Side-chain substitutions in a minibinder directed at an HD domain-containing protein

The target, an HD domain-containing protein from Salipaludibacillus agaradhaerens, had the sequence: MRVIELKGLILNAENWVKQLFGEDTSGHDFYHTDRVRKAARTIAEKEGADAELCELAALLHDAGDDKFHPSEEAGKQFVKRWLQKQEVTNETIEKLVDIIETVSFKGGNNRPPASLEARVVQDADRLDAIGAIGIARCFMFAGYKGEAMYHPELKPRDIITKEAYRQERSSAINHFYEKLLKLSELMTTETGKQMARERHQFLETFLHEFFAEWEGQR

The starting design was a 67-residue minibinder: SREERWRRRARRLAKLYDLSPEQEKEMYDKFEEALEVLDDESLIKAFFAVLMNIVFGDDDFSIDDFR

The target site combined helical residues, including W16, Q19, L20, F78 and R81, with loop residues, including D24 and the stretch from D66 to P70. The binder's first helix faced W16 to D24, while its third helix and following loop faced K67 to P70, F78 and R81. All complexes were modelled, and every outcome drawn from them is a prediction rather than a measurement. Each candidate was built from and compared with the incumbent, the best design so far. Substituted positions always belong to the binder.

1. The first candidate changed I to V at position 44 and F to K at 48. Both original residues touched target F68, and F48 also met L20, H69 and F78. The pair was predicted to weaken binding. The complex could not be modelled reliably, perhaps because lysine brought charge into a largely nonpolar patch.

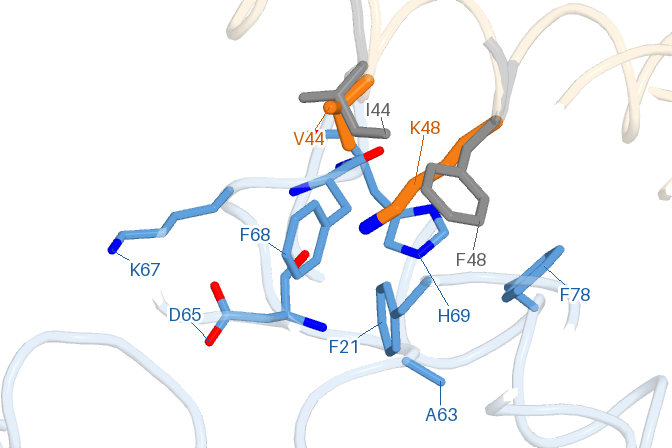
F to K at 48 and I to V at 44, overlaid on the earlier pose near target F68, H69 and F78, with old side chains gray, new ones orange and target residues blue. Dashes in these pictures mark polar contacts in a single prediction; a bond that most other predictions lack is treated as absent in the text.

2. F to Y at position 56 accompanied D to E at 58. Binder F56 had rested against target R81, with which D58 formed a salt bridge. This candidate was expected to enhance affinity greatly and became the incumbent. Both interactions persisted; glutamate's longer reach or tyrosine's hydroxyl may have suited the arginine better.

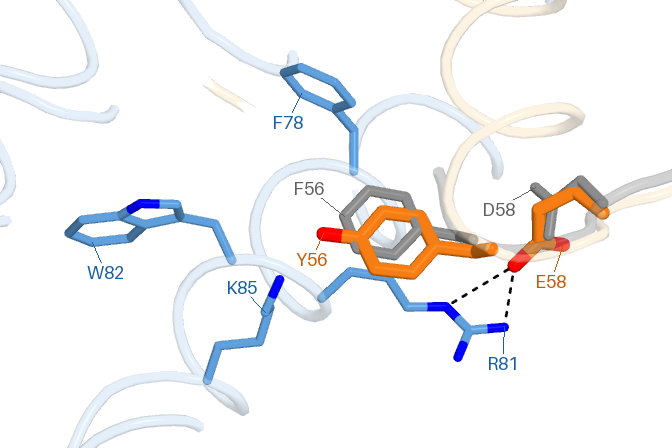
F to Y at 56 and D to E at 58, with target F78, R81, W82 and K85.

3. Next came K to E at position 45, which lay along target K67 to P70, and L to M at 51, which touched target F78. Predicted binding was severely impaired, and the binder's placement became uncertain. Charge reversal near the target's acidic D66 was one possible cause.

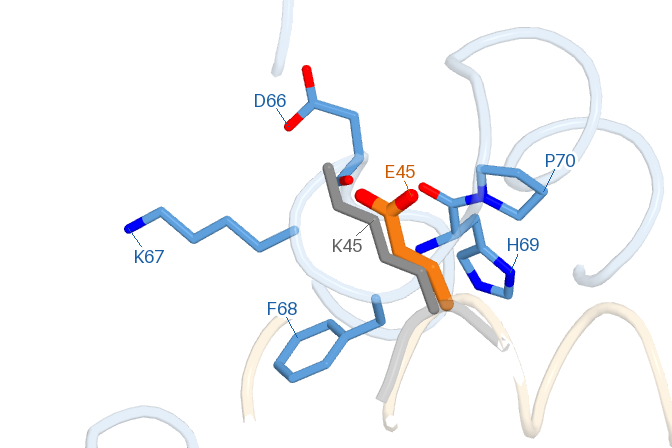
K to E at 45, overlaid on the earlier pose beside target D66 to P70.

4. L to I at position 35, which had no stable target contact, was paired with L to G at 51, beside target F78. The candidate was inferior by the score. Neither new residue engaged the target, and first-helix contacts shifted, breaking the salt bridge from binder R9 to target D24. Glycine may have loosened the third helix.

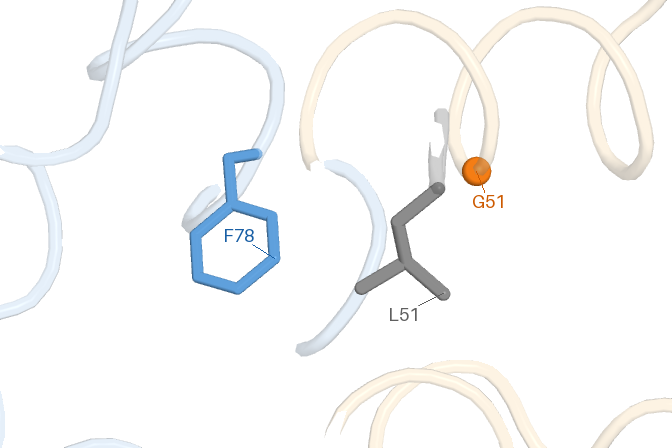
L to G at 51, with target F78.

5. F to L at position 48 altered a ring touching target F68, H69 and F78, and A to Q at 49 altered a contact with target P70. Together they were expected to reduce affinity. Glutamine still met P70, but leucine retained only F78, suggesting that it was too small to span the patch.

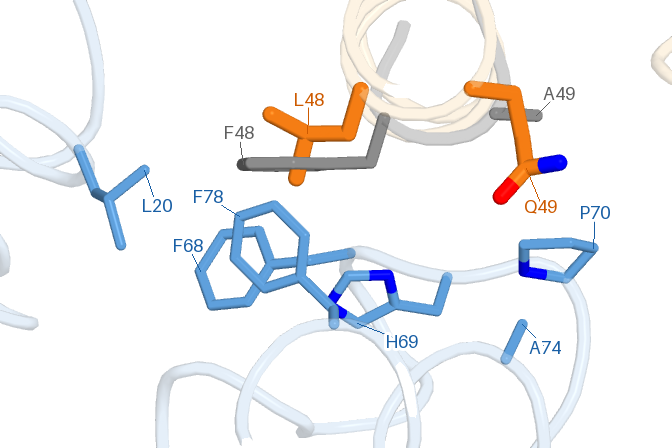
F to L at 48 and A to Q at 49, with target F68, H69, P70 and F78.

6. This candidate carried K to H at position 45, along the target's K67 to P70 loop, and F to W at 48, against target F68, H69 and F78. It was predicted to weaken binding sharply. No dependable arrangement emerged, so crowding by tryptophan and the loss of lysine's flexible, charged chain remained conjectures.

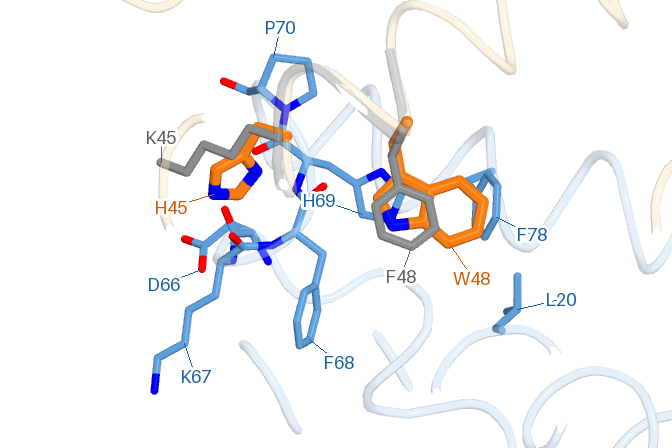
F to W at 48 and K to H at 45, overlaid on the earlier pose near target F68, H69 and F78.

7. In the first helix, R to N at position 9 was combined with L to I at 16. Arginine had formed a salt bridge with target D24 and a hydrogen bond with T25, while leucine touched target W16 and Q19. Affinity was expected to fall. Asparagine only grazed D24 and isoleucine kept only Q19, consistent with reduced reach at both positions.

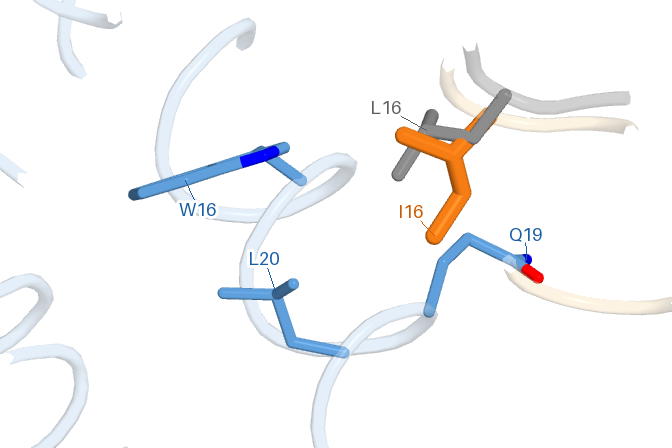
L to I at 16, with target W16, Q19 and L20.

8. F to Y at position 48, against target F68, H69 and F78, came with Y to F at 56, against target R81. The combination was predicted to impair binding. Binder Y48 gained a hydrogen bond to the backbone of target L20, and F56 touched target R81 and K85, but binder A49 and L51 lost their contacts. Removing the hydroxyl at 56 may have outweighed adding one at 48.

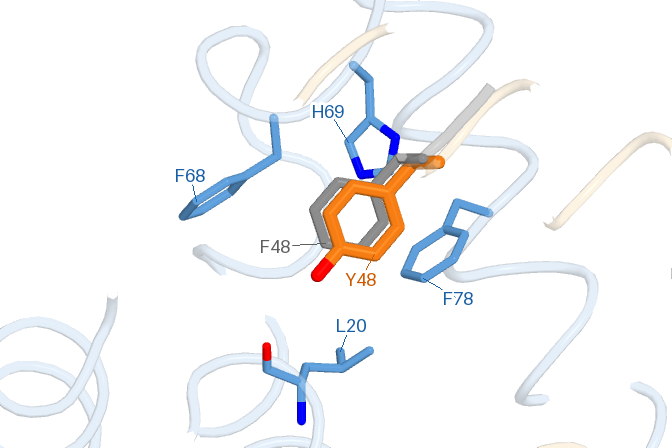
F to Y at 48, with target L20, F68, H69 and F78.

9. Y to A at position 17 and E to V at 58 replaced, respectively, a hydrogen-bond partner of target W16 and a salt-bridge partner of target R81. The result was far inferior by the score. Alanine made no lasting contact and valine merely brushed R81, so the loss of either polar link could have been responsible.

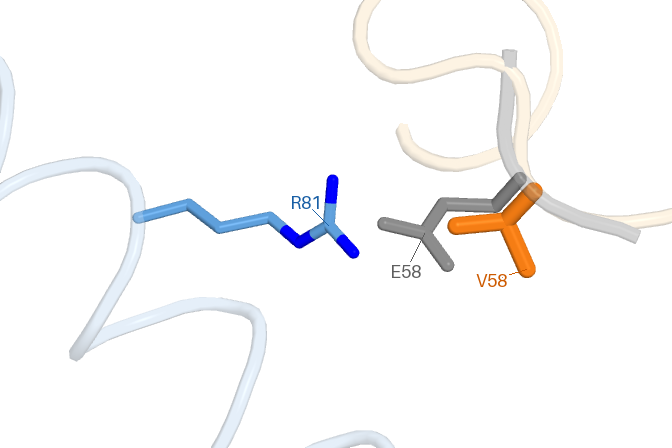
E to V at 58, with target R81.

10. F to V at position 31, a second-helix residue without stable target contact, joined F to Y at 48, facing target F68, H69 and F78. This pair was predicted to strengthen binding and was carried forward. Binder Y48 kept those neighbours and again bonded to the backbone of target L20, while V31 stayed off the interface. Since Y48 also appeared in candidate 8, its value apparently depended on context, or the gain arose indirectly from V31.

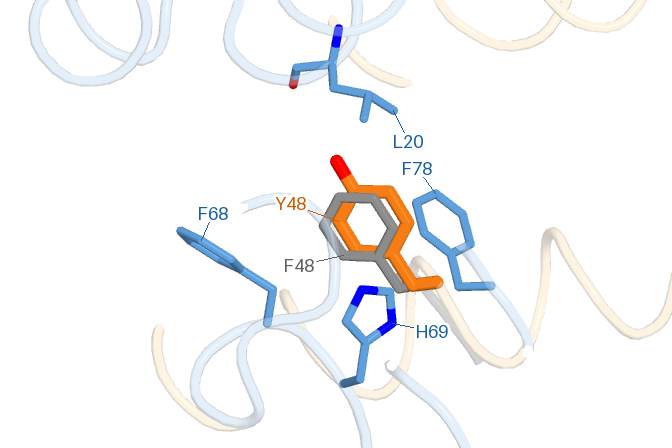
F to Y at 48, with target L20, F68, H69 and F78.

11. R to D at position 9, by then only skimming target L20 and D24, was tested with Y to M at 56, beside target R81. A large reduction in affinity was expected. Methionine still touched R81, but aspartate did not engage the target, and binder Y17 and Y48 lost their hydrogen bonds. Repulsion from D24 or loss of the ring at 56 may have shifted the binder.

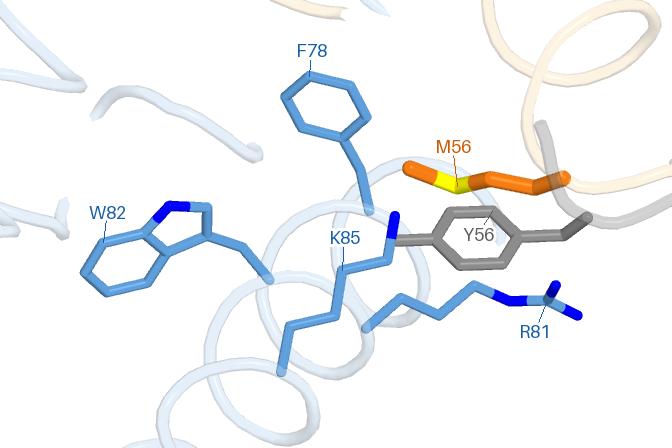
Y to M at 56, with target F78, R81, W82 and K85.

12. Y to M at position 17, the hydrogen-bond partner of target W16, accompanied D to E at 64, a loop residue with no persistent target contact. The candidate was predicted to impair binding strongly. Binder M17 made only glancing contact with target W16 and K85, E64 remained unengaged, and binder Y48 lost its hydrogen bond. The tyrosine at 17 may have helped hold the whole interface in register.

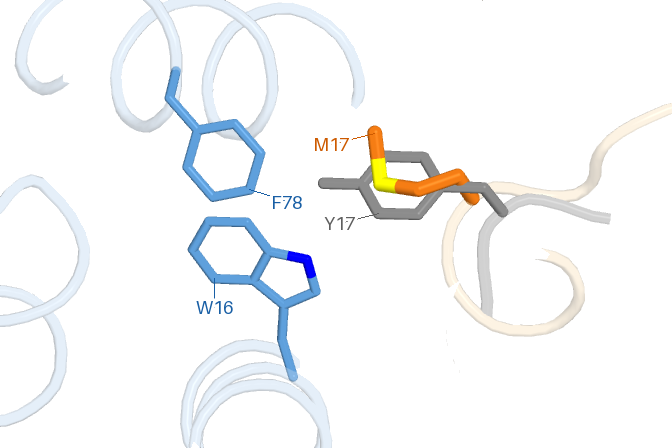
Y to M at 17, with target W16 and F78.

13. M to Y at position 52, which touched target F78, was combined with F to Y at 61, a loop residue lacking stable target contact. Binding was predicted to improve, and this candidate became the incumbent. Binder Y52 lay against target Q77, F78 and R81 and hydrogen-bonded to R81, while Y61 reached target P70. Aromatic rings pair well with both arginine and proline, so either substitution could have contributed.

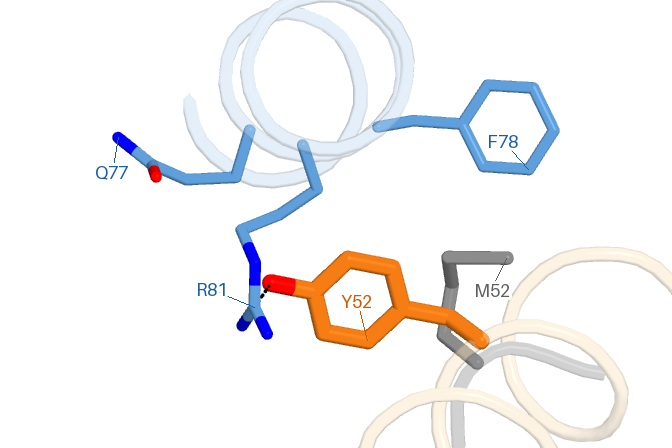
M to Y at 52, with target Q77, F78 and R81.

14. Y to M at position 17, bonded to target W16, was next paired with L to I at 35, off the interface. By the score, the candidate was greatly inferior. Binder M17 now met target F78 and R81, I35 stayed uninvolved, and binder Y48 again lost its hydrogen bond. The new contacts apparently could not replace the link to W16.

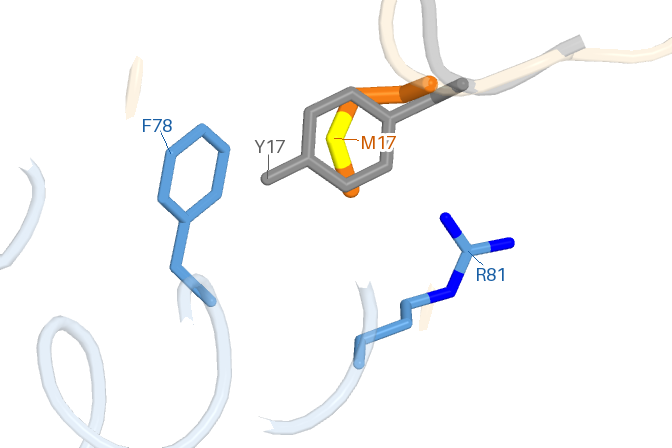
Y to M at 17, with target F78 and R81 and the old binder overlaid on the new pose.

15. Y to M at position 17, target W16's partner, was also tried with D to N at 59, a loop residue without lasting target contact. Predicted binding weakened greatly, and no trustworthy complex was obtained. This fitted a need for tyrosine at 17, although that position was never changed alone.

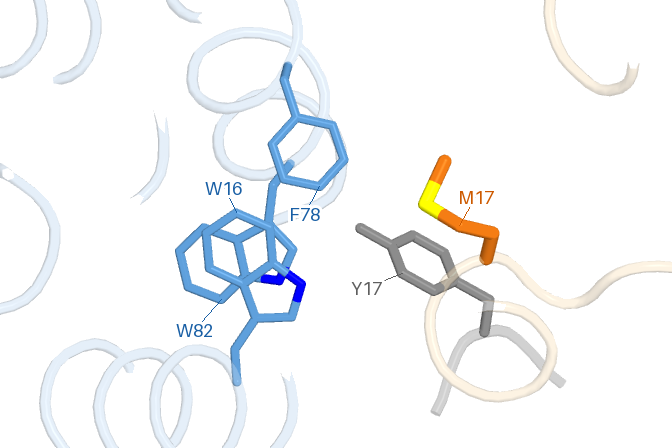
Y to M at 17, with target W16, F78 and W82.

The best design was candidate 13, predicted to bind far better than the start through a confidently modelled interface. It carried V31, Y48, Y52, Y56, E58 and Y61: SREERWRRRARRLAKLYDLSPEQEKEMYDKVEEALEVLDDESLIKAFYAVLYNIVYGEDDYSIDDFR

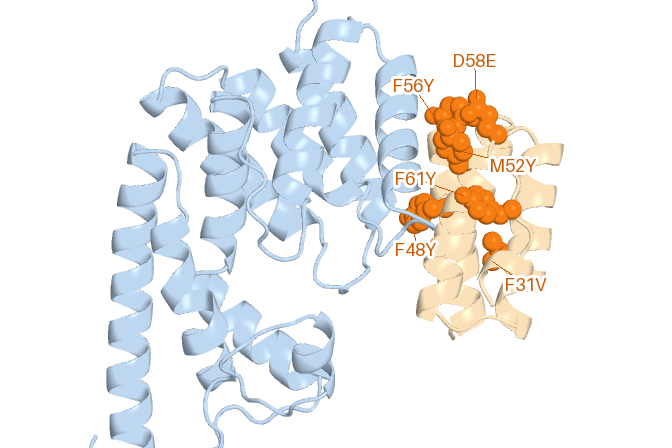
The final complex, with the target pale blue, the binder pale orange and side chains differing from the start as orange spheres.

The predictions favored aromatic side chains that could also form hydrogen bonds, although paired substitutions left individual contributions uncertain. The clearest case was binder Y17, bonded to target W16. Position 48 suited phenylalanine or, in the right context, tyrosine against target F68, H69 and F78. Target R81 was best served by binder Y52, Y56 and the acidic E58. Around this core, the favored binder kept R9 near target D24, L16 against target W16 and Q19, and K45 and Y61 along the target's K67 to P70 loop. Candidates fared worse when they removed tyrosine at 17 or 56, replaced the charged residues at 9, 45 or 58 with neutral or oppositely charged ones, put lysine, leucine or tryptophan at 48, or introduced glycine at 51.